An arginine near the end of a helix is the landmark of our site on a TIR domain-containing protein from Vibrio. In the starting model, an antibody Fv meets it with an aspartate, a tyrosine and a leucine. Every structure here is predicted, and every verdict on binding is computed from those structures rather than measured.

Our target: MKIFVSYTTRDAIVTATSLFPVAETLERIGKPYVDVIHNDSADKQSRVERELMSSSLVFLLESSSIQESPWVKWELDNARRLGIPIKSIDVSQGMPSAEQILRVFQG

Our starting Fv: VH: QVQLVQSGAEVKKPGASVKVSCKAFGYTFTDGVMHWVRQAPGQGLEWVGWIYPETGNTRYAQKFQGRVTMTRDTSISTAYMELSRLRSDDTAVYYCARHDFDFFVLALAYWGQGTMVTVSS VL: DIQMTQSPSSVSASVGDRVTIACQASQSVSSYLNWYQQRPGKAPQLLIYKASNLQSGVPSRFSGSGSGTDFTLTINSLQPEDFATYYCQQDYTQPPTFGGGTKLEIK

Modelled complex:
């Protein structure tokens, strides 16, 4: 199961450092793609497009500025248009624990 | 130059299955999704589903769940749509189609010539 | 599913006329609305994408407008080769859905 992680770094709580434990937890469920961690491509947009199209679902980290990110909007628009399911978690008050993440994937 | 070439017309009896092929030319077959759209005689267009050739991932319209299977063979740049337990109302032209290469455009810019499938006793 | 309603279902017009075709969505599709032309015995051809963008190679007498739920295709100065059936289609959400078509007949 490939998991495309959608997020914005417009919010200070969301960084490569804080995303790493999220990615580690998701490795227990499937194969996560976190762009800031995993995208080493020369054509970064083409990589993001391919990873989204190949994903089983999008996992959205809803931080306070999420609606202001054109990248998140693009990712969610295309997930919707391609019929890729979206699961989300509110991270406005802090990045989630492993238990909080796993609960999202139980339903 | 992008071109989608489909297999020839089919005549089937109710209860049979049909498998339509769509061979892609002029682009990297695994770049983007391939859609299937059908059109009953004198009727409008109806989306059947899509396949992403890179992974084999599929999405089907609810109406076809359990009866349609979309596959591909990347070695020959060919997509397939198989529809089982055929009924007379499955009589239609079946098209393969794909979007443009701009990542913001999912409109179906390229179409195969269509494959007529006739289901009659 | 989003229902797409086209009107009129058919229209007769003369060469040189201005023709408009309406398309209404059962809920907002933003600008994710496409128009196709289908000549008798042929596959559909893309005319307009994202409500108002002309596909490459399409004559400038074709134009599209609208957003949300109400969209219009306009053909200025109708030509004999324009007799065909025209379909709108939303690709805002899965499943993509088509209008019922508008048959344009040249007098």
């Amino acid at each position: 199961m490939k998991i495309f992680v959608s997020y914005t770094t417009r919010d200070a709580i969301v960084t490569a450092t804080s995303l790493f434990p999220v990615a580690e937890t998701l490795e227990r469920i499937g194969k996560p793609y976190v762009d800031v961690i995993h995208n080493d491509s020369a054509d970064k947009q083409s990589r993001v497009e391919r990873e989204l199209m190949s994903s089983s679902l999008v996992f959205l980290l809803e931080s306070s500025s999420i609606q202001e990110s054109p990248w998140v909007k693009w990712e969610l628009d295309n997930a919707r248009r391609l019929g890729i399911p979206i699961k989300s978690i509110d991270v406005s008050q802090g990045m989630p624990s492993a238990e909080q993440i796993l609960r999202v994937f139980q339903g | 130059q992008v071109q989608l070439v489909q297999s020839g017309a089919e005549v089937k009896k109710p209860g049979a299955s049909v498998k339509v092929s769509c061979k892609a030319f002029g682009y990297t077959f695994t770049d983007g999704v391939m859609h299937w759209v059908r059109q009953a005689p004198g009727q409008g267009l109806e989306w059947v589903g899509w396949i992403y050739p890179e992974t084999g991932n599929t999405r089907y319209a609810q109406k076809f769940q359990g009866r349609v299977t979309m596959t591909r063979d990347t070695s020959i740049s060919t997509a397939y749509m198989e529809l089982s337990r055929l009924r007379s109302d499955d009589t239609a032209v079946y098209y393969c189609a794909r979007h443009d290469f701009d990542f913001f455009v999912l409109a179906l810019a390229y179409w195969g010539q269509g494959t007529m499938v006739t289901v009659s006793s | 599913d989003i229902q797409m309603t086209q009107s009129p279902s058919s229209v007769s017009a003369s060469v040189g006329d201005r023709v408009t075709i309406a398309c209404q969505a059962s809920q907002s599709v933003s600008s994710y609305l496409n128009w196709y032309q289908q000549r008798p015995g042929k596959a559909p051809q893309l005319l307009i994408y994202k409500a108002s963008n002309l596909q490459s190679g399409v004559p400038s007498r074709f134009s599209g407008s609208g957003s949300g739920t109400d969209f219009t295709l306009t053909i200025n100065s109708l030509q004999p080769e324009d007799f065909a059936t025209y379909y709108c289609q939303q690709d805002y959400t899965q499943p993509p859905t088509f209008g019922g078509g508008t048959k344009l007949e040249i007098k």

Binder residues carry H: or L: for the heavy or light chain, numbered sequentially along each. Target residues, like that arginine, Arg81, have no prefix. Each variant is made from the best design so far, the parent.

## Variant 1

We begin with H:V33L in CDR-H1, where the valine makes no lasting contact with the target. With this substitution, the binder likely ranks above the parent, so we keep it. The leucine rests against Met53, and its extra carbon probably closes a hydrophobic gap.

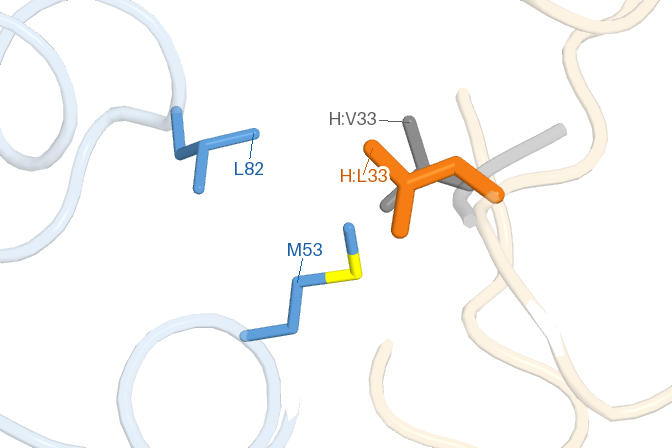
H:V33L beside Met53 and Leu82, with the old side chain gray, the new one orange and target residues blue. The close-ups each come from a single predicted structure, whose polar contacts are dashed; only those that persist from model to model count as bonds in the text.

## Variant 2

L:Q94D replaces a CDR-L3 glutamine that hydrogen-bonds to the Arg81 backbone and lies against Leu82 and Gly83. Modeling suggests a large loss of affinity, and the parent stays. No reliable pose emerges, but a carboxylate plausibly sits badly among the carbonyl oxygens at a helix end.

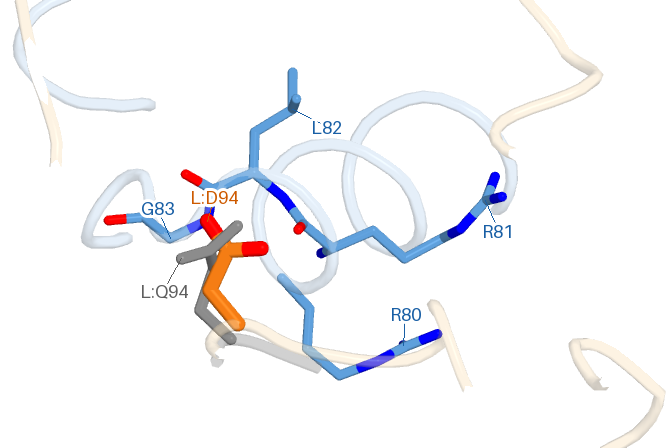
L:Q94D, overlaid on the parent's pose, near Arg81, Leu82 and Gly83.

## Variant 3

In CDR-H2, H:N57W changes an asparagine that hydrogen-bonds to the Ser54 backbone. This variant is predicted to be a worse binder than the parent. Tryptophan only grazes Ser54 and Ser56, so its bulk apparently fails to repay the lost bond.

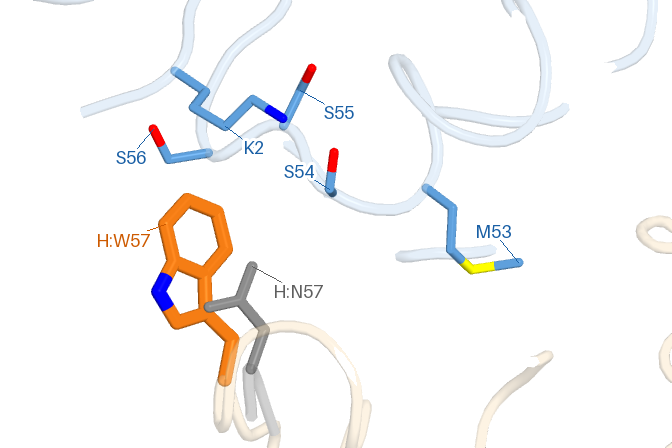
H:N57W beside Ser54, Ser55 and Ser56.

## Variant 4

Now consider H:H99I + H:L106E + L:Y92E. The histidine has no stable contact, the leucine touches Arg81 and Leu82, and the tyrosine lies along Arg80, bonding to it through its own backbone. When you put these in, predicted affinity falls sharply. The pose becomes uncertain. Charging two packing positions may be responsible, though we cannot separate the substitutions.

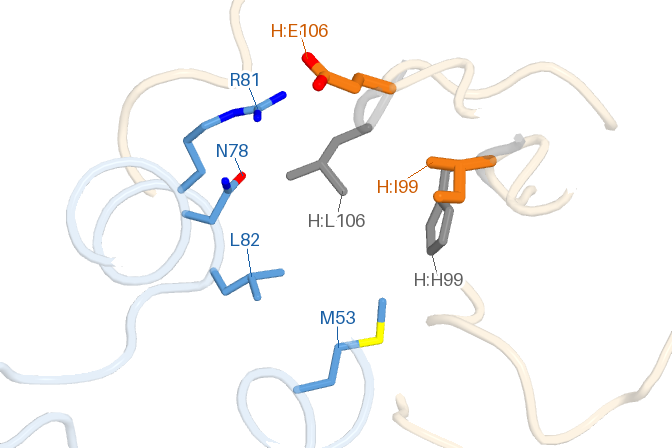
H:L106E + H:H99I, overlaid on the parent's pose, near Met53, Arg81 and Leu82.

## Variant 5

L:Y92Q changes only that tyrosine beside Arg80. Relative to the parent, computed affinity decreases. Glutamine merely brushes Asp77, Arg80 and Arg81, and neighboring L:Thr93 loses its Arg80 contact. The ring probably gives the arginine a broad surface and steadies this stretch of loop.

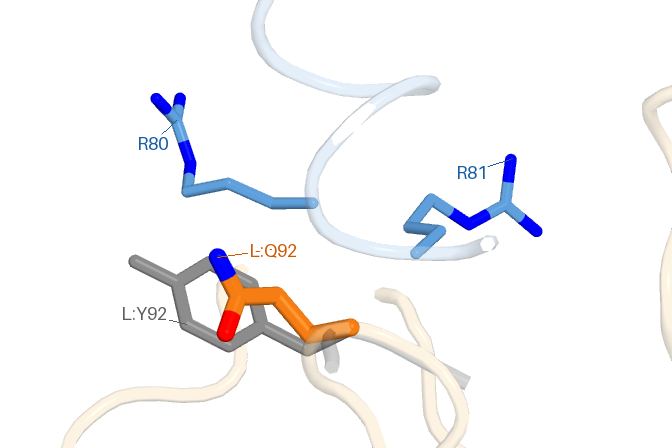
L:Y92Q beside Arg80 and Arg81.

## Variant 6

L:Q94M returns us to the glutamine bonded to the Arg81 backbone. The binder likely ranks alongside the parent, which we retain. Methionine lies against Arg81, Leu82 and Gly83, while H:Trp50 gains a hydrogen bond to the Leu82 backbone. The glutamine's bond therefore looks replaceable.

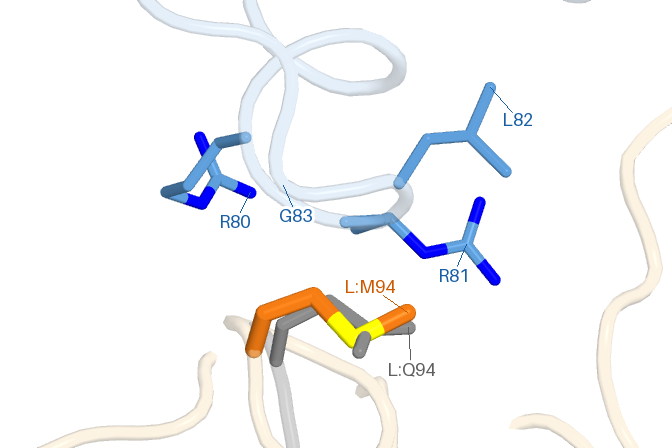
L:Q94M beside Arg81, Leu82 and Gly83.

## Variant 7

In CDR-H3, H:F103I replaces a ring touching Glu49 and Met53. Modeling suggests that affinity is about the same, and the parent stands. Isoleucine scarcely reaches Glu49, which hints that the ring's contacts add little overall.

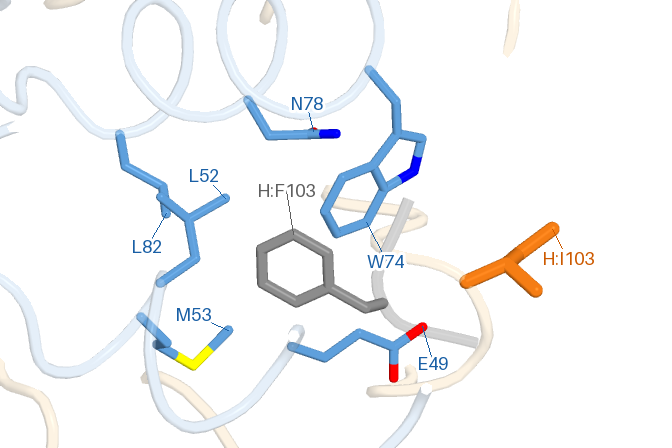
H:F103I near Glu49, Met53 and Trp74.

## Variant 8

Next comes H:R59V + H:F104W + L:D91M. The arginine skims Leu82 through Pro85. The phenylalanine touches Trp74, the aspartate forms a salt bridge with Arg81, and both bond to Arg81 through their backbones. This variant is predicted to be a far worse binder. It has no dependable pose. Losing the salt bridge or crowding in a larger ring could explain that, but neither is tested alone.

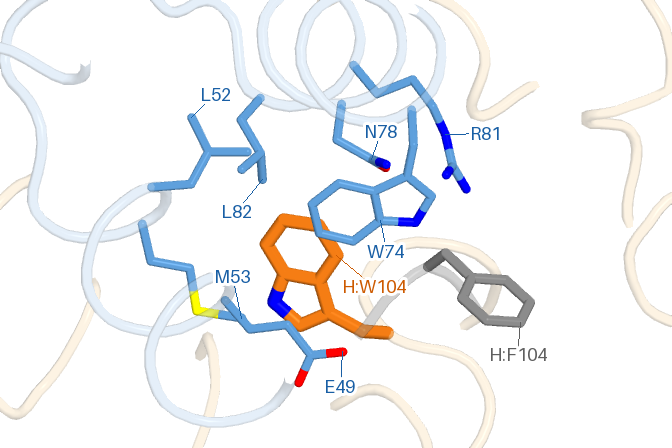
H:F104W, overlaid on the parent's pose, near Trp74, Asn78 and Arg81.

## Variant 9

H:L106E + L:Y32R + L:Y92D alters the leucine against Arg81 and Leu82, and the tyrosines against Arg81 and Arg80, respectively. When you make these substitutions, expected affinity plunges. The model cannot place the binder with confidence, perhaps because the target's arginines need surfaces to lie on more than additional charges nearby.

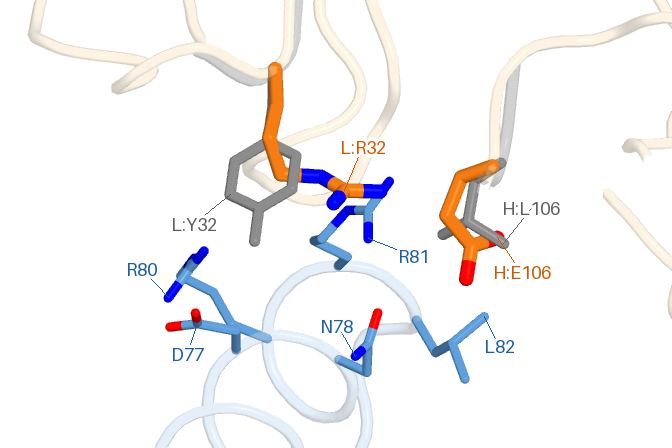
H:L106E + L:Y32R, overlaid on the parent's pose, near Asp77, Arg81 and Leu82.

## Variant 10

H:L106S + L:D91E + L:Y92W changes that same leucine, the aspartate paired with Arg81 and the tyrosine along Arg80. Computed affinity decreases greatly from the parent's. The pose is unresolved even though the negative charge survives. Shape and reach may matter too, but no single substitution can take the blame.

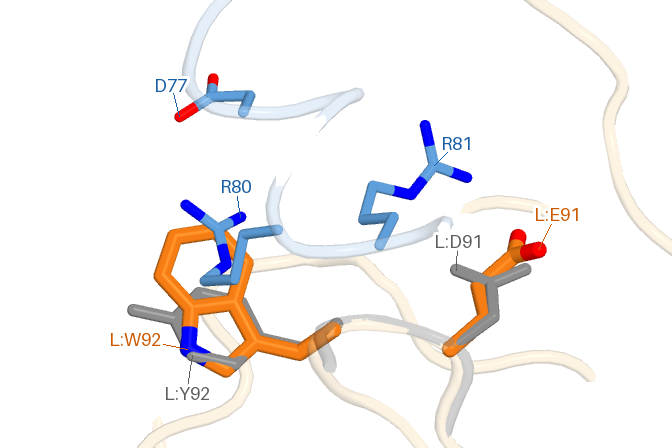
L:Y92W + L:D91E, overlaid on the parent's pose, near Asp77, Arg80 and Arg81.

## Variant 11

L:Q94A shortens the glutamine that contacts Arg81, Leu82 and Gly83. The binder likely ranks above the parent, and we carry it forward. Alanine makes a backbone-to-backbone hydrogen bond with Arg80. H:Trp50 gains a bond to the Leu82 backbone, and H:Asn57 shifts its bond from the backbone of Ser54 to that of Met53 while resting against Ser54. A small, neutral side chain may let the Fv settle better than glutamine, methionine or aspartate allows.

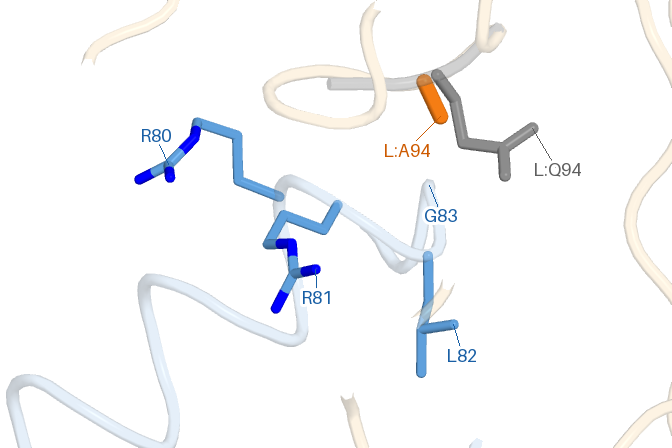
L:Q94A beside Arg80, Arg81, Leu82 and Gly83.

## Variant 12

L:P96N replaces a CDR-L3 proline with no persistent target contact. Modeling suggests that the binder keeps roughly the same affinity, so the parent remains. Asparagine adds a hydrogen bond to the Arg81 backbone, a gain possibly offset by the loss of proline's rigidity.

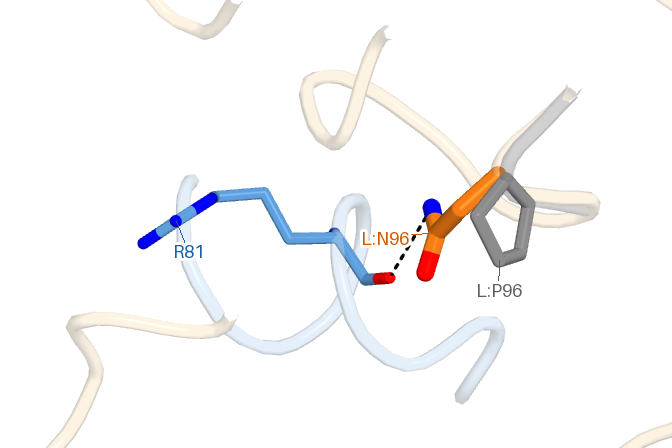
L:P96N beside Arg81.

## Variant 13

In H:L33I + H:L106P + L:Y32S, the first leucine touches Met53, the second touches Arg81 and Leu82, and the tyrosine flanks Arg81. The result is a much worse predicted binder than the parent. Without a trustworthy pose, we can only suspect lost packing around Arg81 or a CDR-H3 distorted by proline.

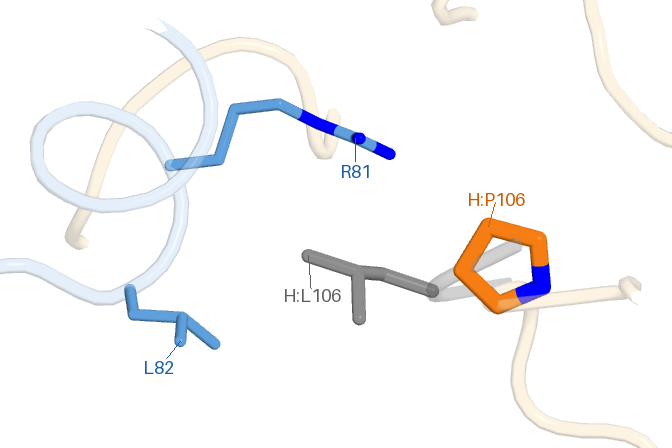
H:L106P, overlaid on the parent's pose, near Arg81 and Leu82.

## Variant 14

H:T55S + H:F103P + L:T93S replaces a threonine against Ser54, the ring against Glu49 and Met53, and a threonine against Arg80. When you introduce them together, predicted affinity rises, giving us a new parent. Both serines keep the old contacts, proline touches Met53, and H:Phe104 now reaches Leu52. Proline may shape the loop to seat its neighbor better, but the credit belongs to the set.

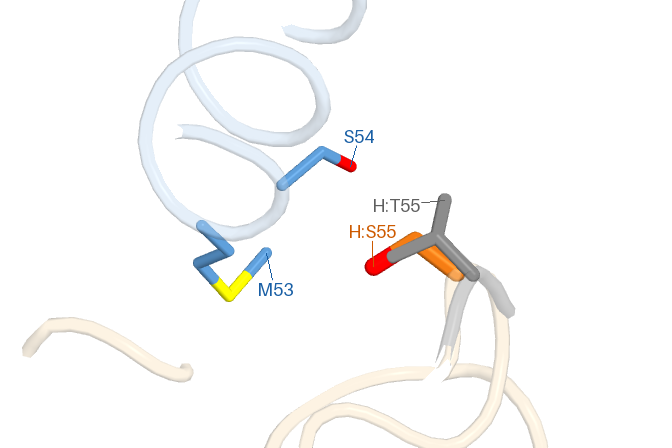
H:T55S beside Met53 and Ser54.

## Variant 15

H:Y52L + H:N57L + H:R59A falls entirely within CDR-H2. The tyrosine covers Met53 and Ser54, the asparagine bonds to the Met53 and Ser55 backbones, and the arginine bonds to the Gly83 backbone. Against the parent, modeled affinity decreases steeply. H:Leu52 keeps only Ser54, H:Leu57 makes glancing contacts, H:Ala59 has no steady partner, and H:Ser55 loses Ser54. These nonpolar side chains cannot donate hydrogen bonds, which probably explains part of the loss.

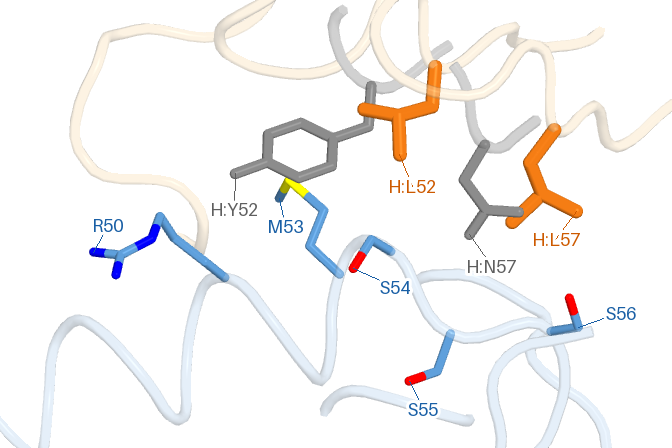
H:N57L + H:Y52L near Met53, Ser54, Ser55 and Ser56.

## Variant 16

H:Y52F + H:N57I + L:Y92D changes the same tyrosine and asparagine by Met53, plus the tyrosine along Arg80. The binder likely ranks far below the parent. Phenylalanine preserves its predecessor's contacts, while isoleucine touches Ser54 without the backbone bonds. New salt bridges join L:Asp92 to Arg80 and H:Glu54 to Arg50, and H:Arg59 gains a bond to the Ser55 backbone. These apparently cannot replace the asparagine's bonds and the light-chain ring, consistent with variants 3 and 5.

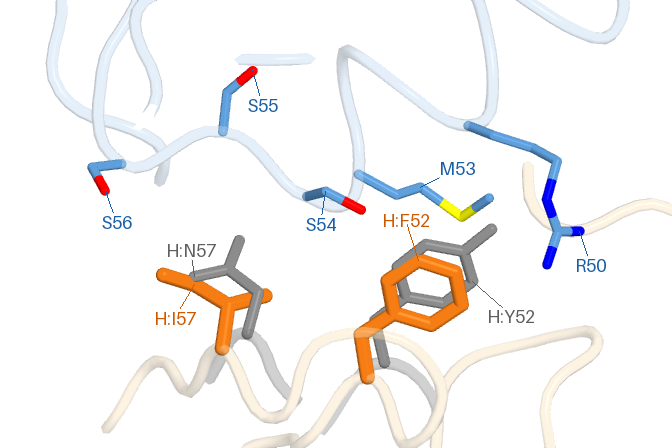
H:N57I + H:Y52F near Arg50, Met53, Ser54 and Ser55.

## What this target wants

Our best design is variant 14, carrying H:V33L + H:T55S + H:F103P + L:T93S + L:Q94A. It is predicted to bind far better than the starting Fv, with a confidently modeled interface.

Its sequence: VH: QVQLVQSGAEVKKPGASVKVSCKAFGYTFTDGLMHWVRQAPGQGLEWVGWIYPESGNTRYAQKFQGRVTMTRDTSISTAYMELSRLRSDDTAVYYCARHDFDPFVLALAYWGQGTMVTVSS VL: DIQMTQSPSSVSASVGDRVTIACQASQSVSSYLNWYQQRPGKAPQLLIYKASNLQSGVPSRFSGSGSGTDFTLTINSLQPEDFATYYCQQDYSAPPTFGGGTKLEIK

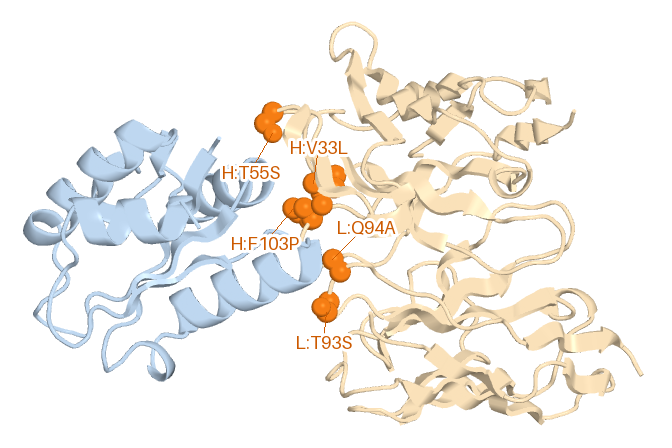
The final complex, with the target pale blue, the binder pale orange and side chains that differ from the start as orange spheres.

Around Arg81, the predictions favor a salt bridge from L:Asp91, with nonpolar and aromatic surfaces from H:Leu106, L:Tyr32 and H:Phe104. These positions change only in combinations, so their individual importance is inferred. Beside Arg80, the favored pairing is tyrosine at L:92 and a small, neutral alanine at L:94.

Around Met53, the predictions favor hydrophobic reach from H:Leu33, alongside the rings of H:Tyr52 and H:Phe104, while H:103 needs no aromatic ring. Exposed target backbone suits hydrogen-bond donors, most clearly H:Asn57, joined by H:Trp50 and H:Arg59.

They argue against aspartate at L:94, nonpolar replacements for H:Asn57, and combinations that trade packing around the target's arginines for charge. An added hydrogen bond or salt bridge is no guarantee of better predicted binding.